# Fitting a minibinder to an SRPBCC family protein

The binder covers a helical surface, a neighbouring strand and nearby loops on its target, an SRPBCC family protein from Actinomycetes. This surface mixes hydrophobic side chains with positively charged arginines.

Target sequence: MATTRFTVHTSLSPSEVMAVITDFGPQRSRWWPNVDDAHFSVHAQGPGWAEVTEGTTMGWERERYSWDAASGIVTIDTLESNLWGPGSGWRYELVPAAEGTDLRVSLTRRPNSFRGRLVAALIPIVGPRALGRQFQAVLRKAESR

Starting binder, 71 residues: MKVDFDALDAELFPGVKYDYDDKDKVEKLTEIAFRAFVRLFYGDLDGVLGNPDKLRDAYRAFLDFVARQIR

Backbone model:
């Protein structure tokens, strides 16, 4: 099991950040650099939830998003993956800040394979920097539209 | 020649805060991993580390590479 946590500040409001995170339209792979067209599908969705596949050739997962606009919490549970087993997933907390939102991110990865164990070793080392940069890039793109 | 990752992060990605359990260990292992990445994909470690523009580009590429593995 590997975990990482980081926080990204944005001038977007909490509701604007929620909209970015929960936009499962066909352009999602263009917003999120870790989501390839070939590994993006929306299987089902409804109020406050979605079941999607996201990822890349190297690492993909089918996952269940659940979110609550009032609390500003998003949870994402891994259902199936080539690398990650049950108990893997993301949690986002959209905290109002004086000049926008602090997006608090935590990631848990429970590898389901030897290759997954090798990749998970990077998470506590480079994970915060690598993922923090990606989330910032997504938010900066949204800020400039 | 040591890489100042805190300085690179502050320059390139202001507004991101990191939560590390053991920062000294993370810095040492990050430098080992980054140097290996530069040797493998750029072939000229000293040339990259000695050139600020190349260093920034290689660091961005390194972080992107890692993020696509651990998603």
């Amino acid at each position: 099991m590997a975990t990482t946590r980081f926080t990204v500040h944005t001038s977007l409001s909490p509701s604007e950040v929620m909209a970015v995170i929960t936009d499962f339209g066909p352009q999602r792979s263009r917003w999120w650099p870790n989501v390839d067209d070939a590994h993006f599908s929306v299987h089902a969705q409804g109020p406050g939830w979605a079941e999607v596949t996201e990822g890349t050739t190297m690492g993909w997962e089918r996952e269940r998003y659940s979110w609550d606009a009032a609390s500003g919490i998003v949870t994402i549970d891994t259902l199936e993956s080539n690398l990650w087993g049950p108990g893997s997933g993301w949690r986002y907390e959209l905290v109002p800040a004086a000049e926008g939102t602090d997006l608090r991110v935590s990631l848990t990865r429970r590898p389901n394979s030897f290759r997954g164990r090798l990749v998970a070793a990077l998470i506590p080392i480079v994970g915060p920097r690598a993922l923090g940069r990606q989330f910032q890039a997504v938010l900066r793109k949204a800020e400039s539209r | 020649m040591k890489v100042d990752f805190d300085a690179l992060d502050a320059e390139l990605f202001p507004g991101v805060k990191y939560d590390y359990d053991d920062k000294d260990k993370v810095e040492k292992l990050t430098e080992i991993a980054f140097r290996a990445f530069v040797r493998l994909f750029y072939g000229d470690l000293d040339g990259v580390l000695g050139n600020p523009d190349k260093l920034r580009d290689a660091y961005r590429a390194f972080l992107d590479f890692v993020a696509r593995q651990i998603r």

Every structure and outcome here is a model's prediction, and none comes from an experiment. Each step mutates the parent sequence, meaning the best binder so far, and is compared with it.

## Step 1: D9->W/R68->W

Problem: In binder helix 1, D9 forms a salt bridge with target R129. In helix 4, R68 pairs with target D36 and contacts P33 and T56. Would the binder bind better or worse after D9->W/R68->W?

Solution: Worse, the prediction suggests. W9 rests against target R129 and R133, and W68 against N34. Both salt bridges disappear, as do binder D19's contacts with target R5. Aromatic packing probably cannot repay these losses.

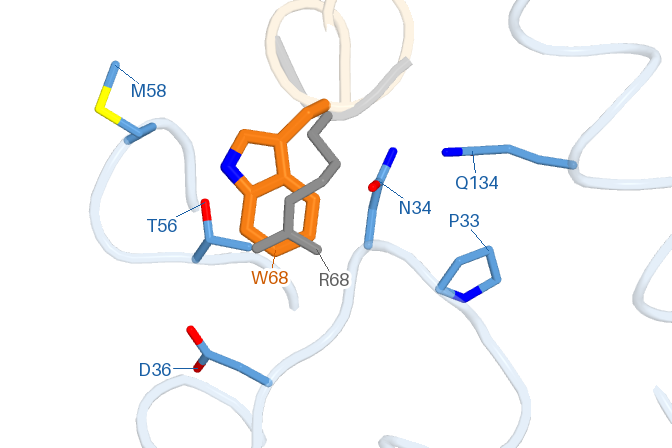
R68->W near target P33, N34, D36 and T56, with the old side chain gray, the new one orange and target residues blue. Only one of the repeated predictions is pictured each time, with dashes for its possible hydrogen bonds; only those that persist from model to model count as bonds in the text.

## Step 2: Y18->P/D19->E

Problem: Y18, in the binder's strand, lies against target P128 and R129. The adjoining loop residue D19 makes a backbone hydrogen bond and a salt bridge with target R5. What does Y18->P/D19->E do to binding?

Solution: It greatly strengthens predicted binding, giving a new parent sequence. P18 keeps the same partners, while E19 retains the backbone bond but loses the salt bridge. Binder R71 gains packing against target W32, W90 and L131. Proline may stiffen the strand in a useful shape, although neither mutation can be credited alone.

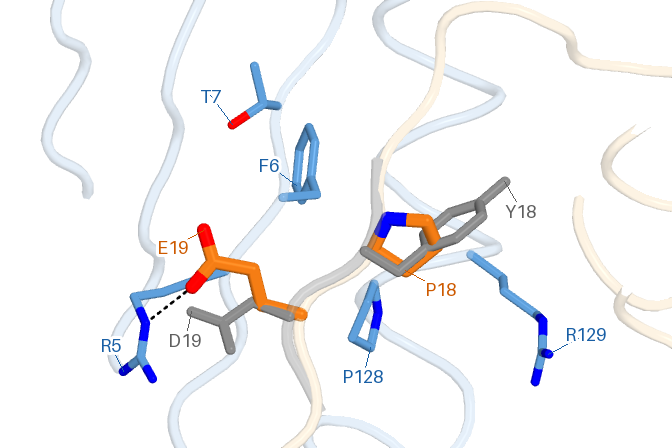
Y18->P/D19->E with target R5, P128 and R129.

## Step 3: Y20->Q/A67->V

Problem: Binder loop residue Y20 covers target P128 and R129, hydrogen-bonding to the latter. A67, in helix 4, touches target A130. How would you characterise the impact of Y20->Q/A67->V on the bound state?

Solution: The modelled bound state is strongly destabilised. Q20 trades target R129 for the I125 backbone, and V67 additionally reaches target N34, L131 and Q134. Either the missing ring or crowding by valine could be responsible.

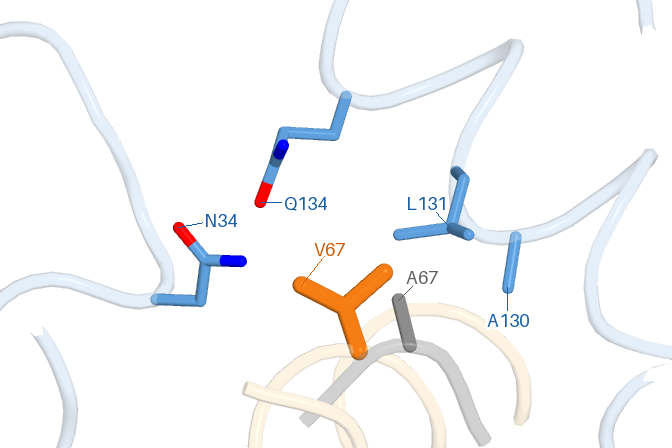
A67->V with target N34, A130, L131 and Q134.

## Step 4: P18->V/R71->F

Problem: Binder P18 touches target P128 and R129. The terminal R71 lies among target W32, W90, L131 and F135 and hydrogen-bonds to N34 and Q134. Is P18->V/R71->F deleterious to binding?

Solution: Yes, it is predicted to be deleterious. V18 loses target R129, and F71 keeps the packing but cannot make the side-chain hydrogen bonds. Those bonds, or proline's rigidity, may matter.

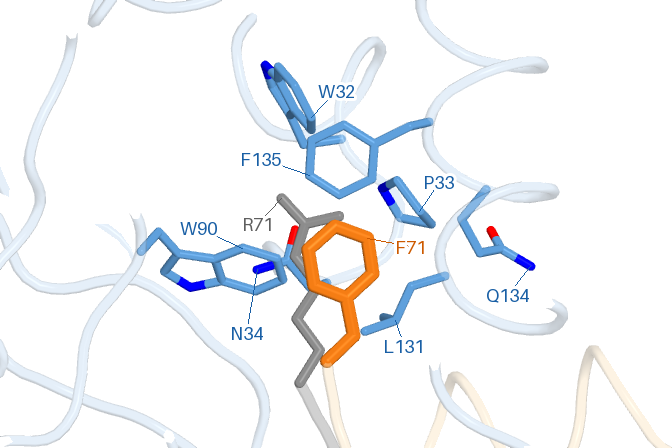
R71->F with target W32, N34, W90 and Q134.

## Step 5: P14->N/I70->L

Problem: The backbone of binder loop residue P14 bonds to target Q136 and R140. I70, in helix 4, nestles against target V119, I123 and L131. Would binding be better or worse after P14->N/I70->L?

Solution: Much worse, as computed. N14 preserves the backbone bonds, but L70 loses target V119. A looser loop or leucine's different branching may spoil the fit.

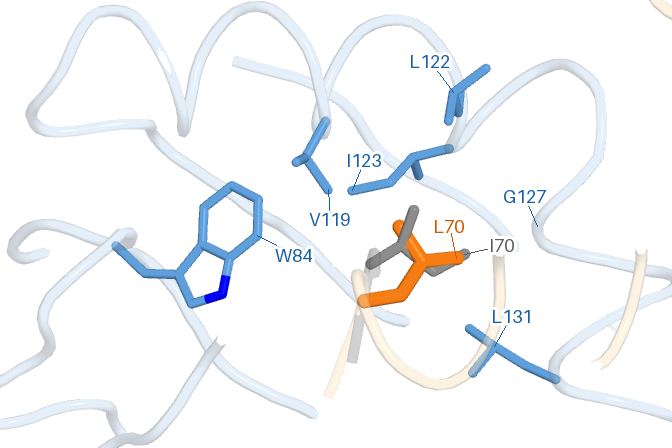
I70->L with target V119, I123 and L131.

## Step 6: R60->Q/A67->T

Problem: In binder helix 4, R60 sits near the like charge of target R133, and A67 meets target A130. What does R60->Q/A67->T do to binding?

Solution: It sharply weakens predicted binding, although Q60 removes the charge repulsion. T67 contacts target N34 and Q134 and bonds to the A130 backbone. Together with step 3, this suggests that position 67 has little room for branching.

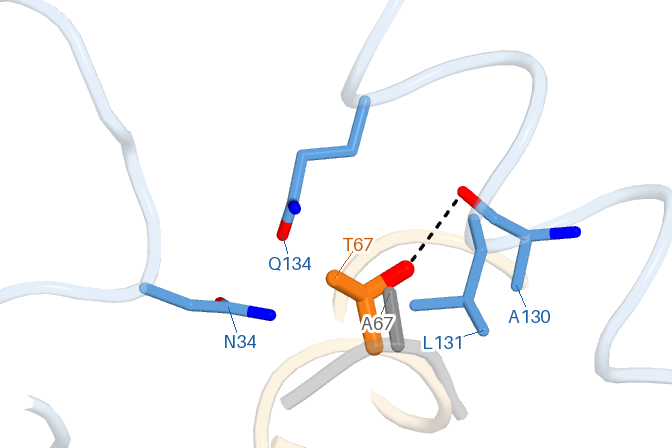
A67->T with target N34, A130 and Q134.

## Step 7: F13->A/E27->D

Problem: Binder loop residue F13 leans on target R133, and E27, in helix 2, pairs with target R129. How does F13->A/E27->D affect the bound state?

Solution: The computed bound state is about as stable, and the parent sequence stays. A13 still touches target R133 and D27 keeps the salt bridge, so shorter side chains seem sufficient. Binder D6 loses its salt bridge to target R129 and P14 its backbone bonds, apparently at little net cost.

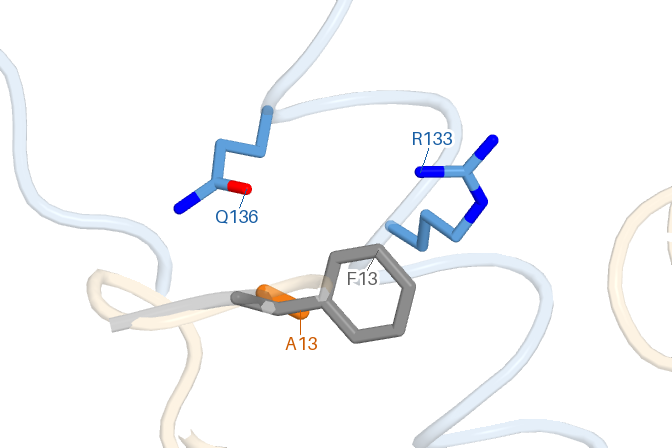
F13->A with target R133 and Q136.

## Step 8: P14->W/E19->Y

Problem: Through their backbones, binder P14 bonds to target Q136 and R140, and binder E19 to target R5. Is P14->W/E19->Y deleterious to binding?

Solution: Yes, severely so in the prediction. Those bonds survive, and Y19 adds contacts with target F6 and T7, but binder E27 and D6 lose their salt bridges to target R129. The local contacts do not explain the drop; losing proline's constraint or glutamate's charge might.

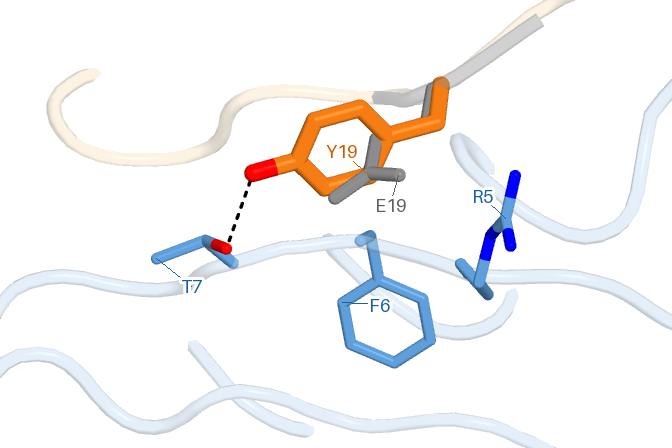
E19->Y with target R5, F6 and T7.

## Step 9: P18->Q/E27->D

Problem: Binder P18 rests on target P128 and R129, and binder E27 pairs with that arginine. Would the binder bind better or worse after P18->Q/E27->D?

Solution: Far worse, by prediction, though both positions keep their partners. Since E27->D is tolerated in step 7, suspicion falls on P18->Q. As in step 4, proline may supply a backbone shape that its replacement holds less well.

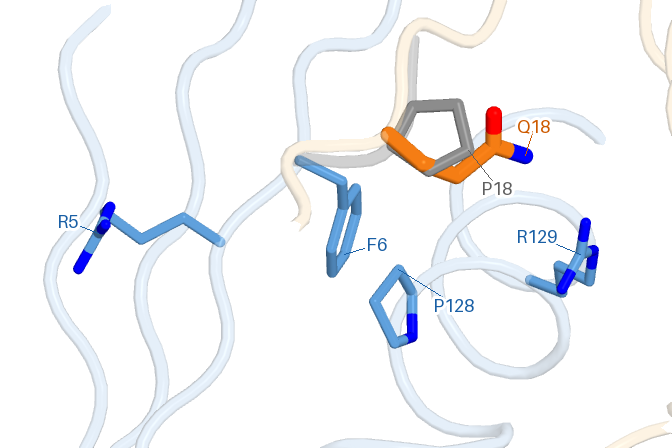
P18->Q with target P128 and R129.

## Step 10: F5->Q/V26->W

Problem: F5, in binder helix 1, only grazes target R129, while V26, in helix 2, sits against target I125. What does F5->Q/V26->W do to binding?

Solution: It greatly weakens modelled binding. Q5 hydrogen-bonds to target R129, and W26 spreads over target P124 and I125. Tryptophan may be too bulky, or removing phenylalanine may disturb the binder's own fold.

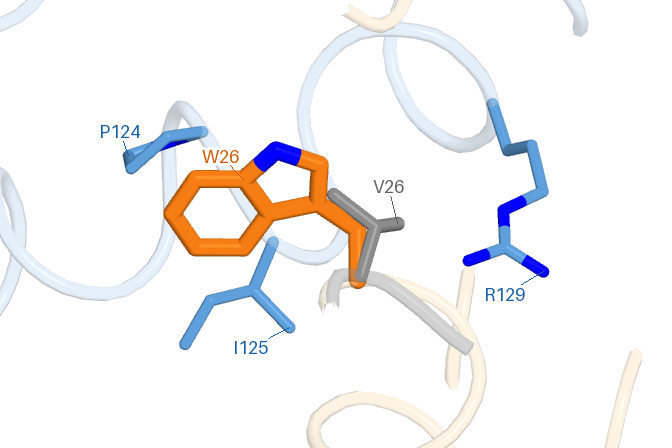
V26->W with target P124, I125 and R129.

## Step 11: E19->P/Y20->F

Problem: Binder E19 pairs backbone to backbone with target R5, and binder Y20 hydrogen-bonds to target R129. How would you characterise the impact of E19->P/Y20->F on the bound state?

Solution: The predicted bound state is heavily destabilised. Both bonds vanish, consistent with proline lacking an amide hydrogen and phenylalanine a hydroxyl. Binder G15 also loses its backbone bond to target H9, so disrupted strand pairing probably contributes.

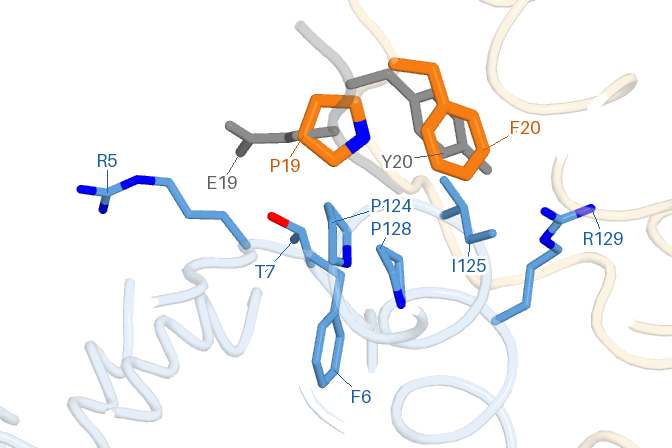
E19->P/Y20->F with target R5, P128 and R129.

## Step 12: Y20->E/L29->W

Problem: Binder Y20 lies across target P128 and R129, and L29, in helix 2, touches target I125. Is Y20->E/L29->W deleterious to binding?

Solution: Yes, binding is expected to suffer. E20 forms a salt bridge with target R129 but gives up the ring's packing, while binder E27 loses its own bridge. W29 stays on target I125. The new acid may merely displace an existing partner.

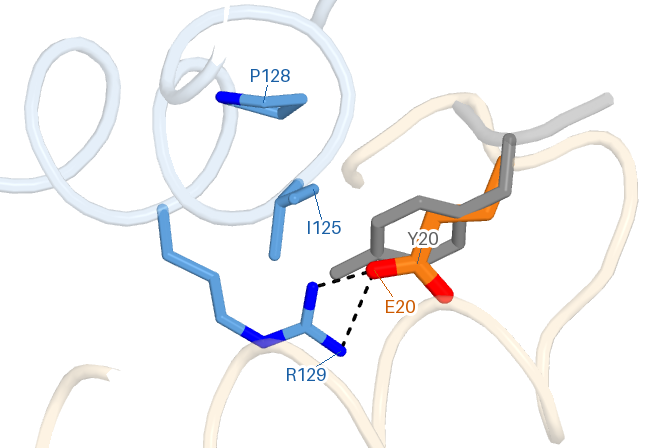
Y20->E with target I125, P128 and R129.

## Step 13: V16->S/Q69->L

Problem: V16, in the binder's strand, contacts target G132 and Q136. Q69, in helix 4, bonds to target R115 and touches V119. Would binding be better or worse after V16->S/Q69->L?

Solution: Worse, according to the model. S16 keeps only target G132, and L69 shifts to target M58. Thinner packing beside the strand is a plausible cause, though the two effects cannot be separated.

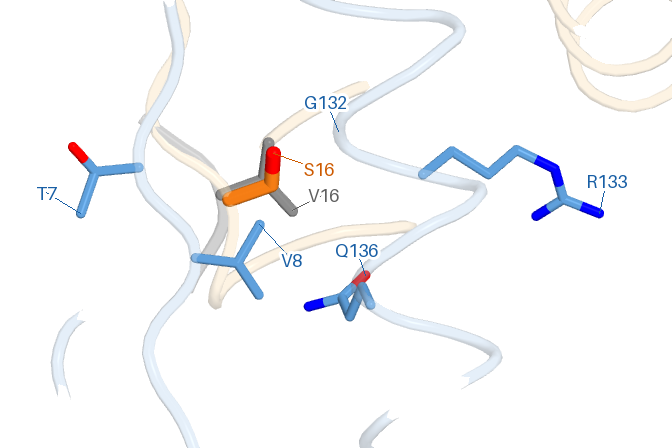
V16->S with target G132 and Q136.

## Step 14: A10->K/R71->N

Problem: A10, in binder helix 1, has no lasting target contact. Binder R71 lies against target W32, W90, L131 and F135 and bonds to N34, R109 and Q134. What does A10->K/R71->N do to binding?

Solution: It strengthens predicted binding, and both mutations enter the parent sequence. N71 keeps the hydrogen-bond partners and still touches target W90 and L131. A compact, neutral amide may sit more comfortably near target R109. K10 makes no steady contact but could help indirectly.

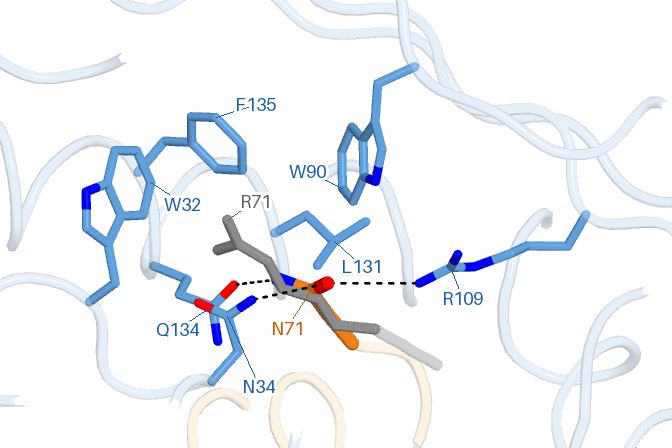
R71->N with target N34, W90, R109 and Q134.

## Step 15: L63->F/Q69->V

Problem: In binder helix 4, L63 fits against target R129, A130 and R133, while Q69 now only brushes target M58, R115 and V119. How does L63->F/Q69->V affect the bound state?

Solution: The modelled bound state is greatly destabilised. F63 exchanges target R133 for V126, and V69 settles on target V119. The rigid ring may fit poorly between the helices, and valine is a weaker helix former than glutamine.

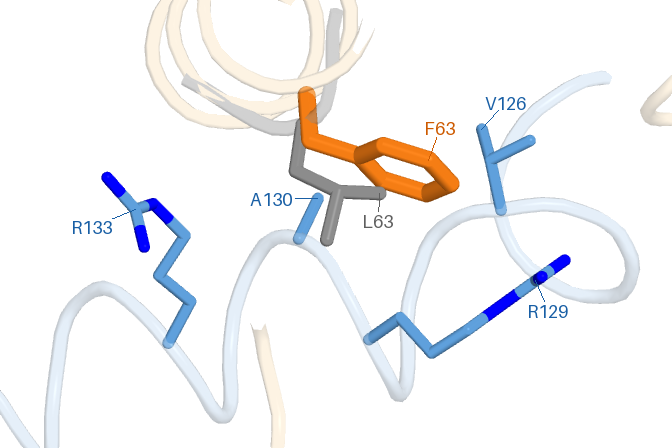
L63->F with target V126, R129, A130 and R133.

## Step 16: G15->D/A33->L

Problem: Binder loop residue G15 shares a backbone bond with target H9. A33, in helix 2, has no persistent target contact. Is G15->D/A33->L deleterious to binding?

Solution: No, it is predicted to be neutral, and the parent sequence stays. D15 keeps the bond, contacts target Q136 and forms a salt bridge with R140. L33 reaches target I125. Binder P14 loses its bonds to target Q136 and R140, so gains and losses may cancel.

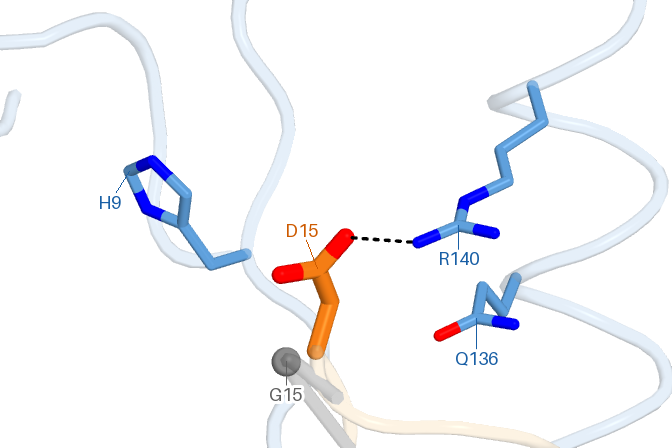
G15->D with target H9, Q136 and R140.

## Step 17: L12->V/G15->D

Problem: L12, in binder helix 1, makes no regular target contact, and binder G15 pairs with target H9. Would binding be better or worse after L12->V/G15->D?

Solution: Neither; predicted binding is similar, and neither mutation is kept. V12 reaches target R133 and Q136, while D15 again engages target Q136 and R140 as binder P14 releases them. The loop seems to have comparable alternative arrangements.

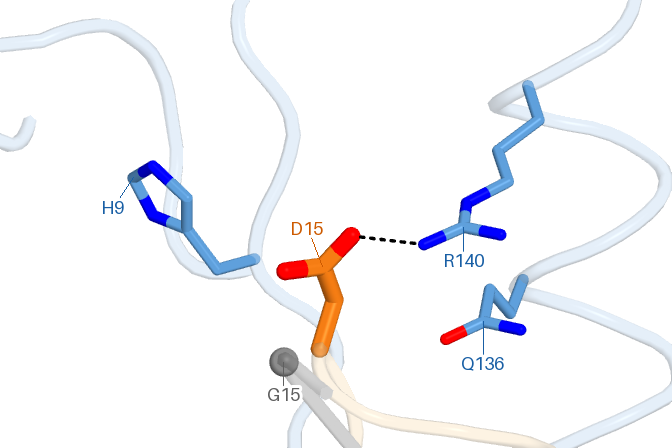
G15->D beside target H9, Q136 and R140.

## Step 18: F5->D/V26->I

Problem: Binder F5 skims target R129, and binder V26 touches target I125. What does F5->D/V26->I do to binding?

Solution: It drastically weakens computed binding. D5 gains a salt bridge with target R129, binder D6 loses one, and I26 stays on target I125. As in step 10, F5 may be needed within the binder, although both steps also enlarge position 26.

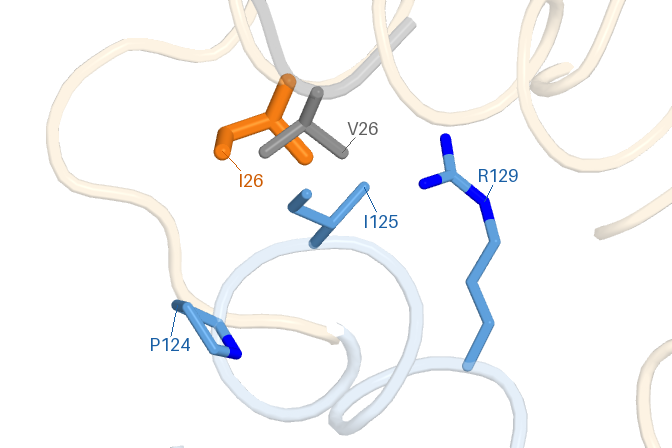
V26->I with target P124, I125 and R129.

## Step 19: Y59->A/A67->I

Problem: In binder helix 4, Y59 scarcely reaches target R129, and A67 sits against target A130 and Q134. How would you characterise the impact of Y59->A/A67->I on the bound state?

Solution: The predicted bound state is strongly destabilised. A59 makes no steady contact, I67 loses target Q134, and binder G15 loses its bond to target H9. Branching at position 67 again looks unfavourable, though losing tyrosine could also weaken the fold.

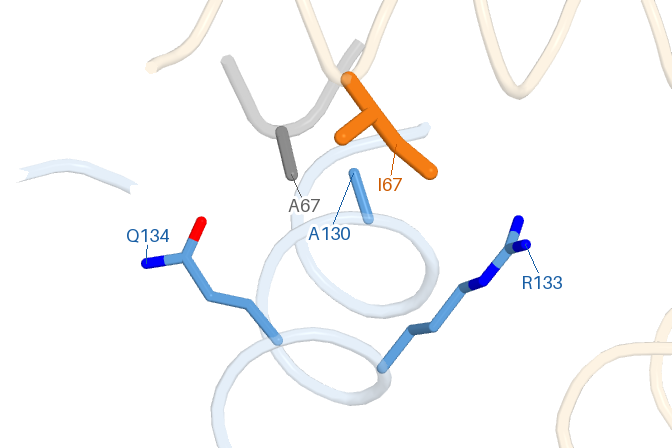
A67->I with target A130, R133 and Q134.

## What this target wants from a binder

The best design comes from step 14. It carries A10->K/Y18->P/D19->E/R71->N and is predicted to bind far better than the starting binder.

Final sequence: MKVDFDALDKELFPGVKPEYDDKDKVEKLTEIAFRAFVRLFYGDLDGVLGNPDKLRDAYRAFLDFVARQIN

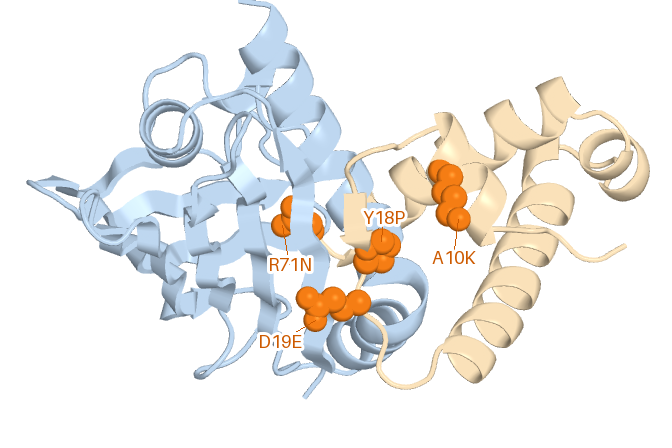
The whole final complex, with the target pale blue, the binder pale orange and side chains that differ from the start as orange spheres.

The predictions favour a binder whose backbone at positions 15, 17 and 19 pairs with target H9, T7 and R5. Alongside it, they favour proline at 18 combined with glutamate at 19, and tyrosine at 20 against target P128 and R129.

Hydrophobic side chains cover the helical surface. Binder V26 and L29 meet target I125, binder F62, L63 and V66 span target V126 to R133, and binder I70 fits against target V119, L122, I123 and L131. Binder acids D6, D9 and E27 surround target R129, and binder D64 pairs with target R133. The favoured design has a small alanine at 67 and a neutral, hydrogen-bonding asparagine at 71.

The predictions tolerate aspartate at binder position 15 and shorter side chains at 13 and 27. They disfavour branching at 67, proline at 19, extra bulk at 26 or 63, and replacing F5, P14 or P18. Because the mutations come in pairs, each preference is an inference, but extra contacts alone repeatedly fail to improve predicted binding.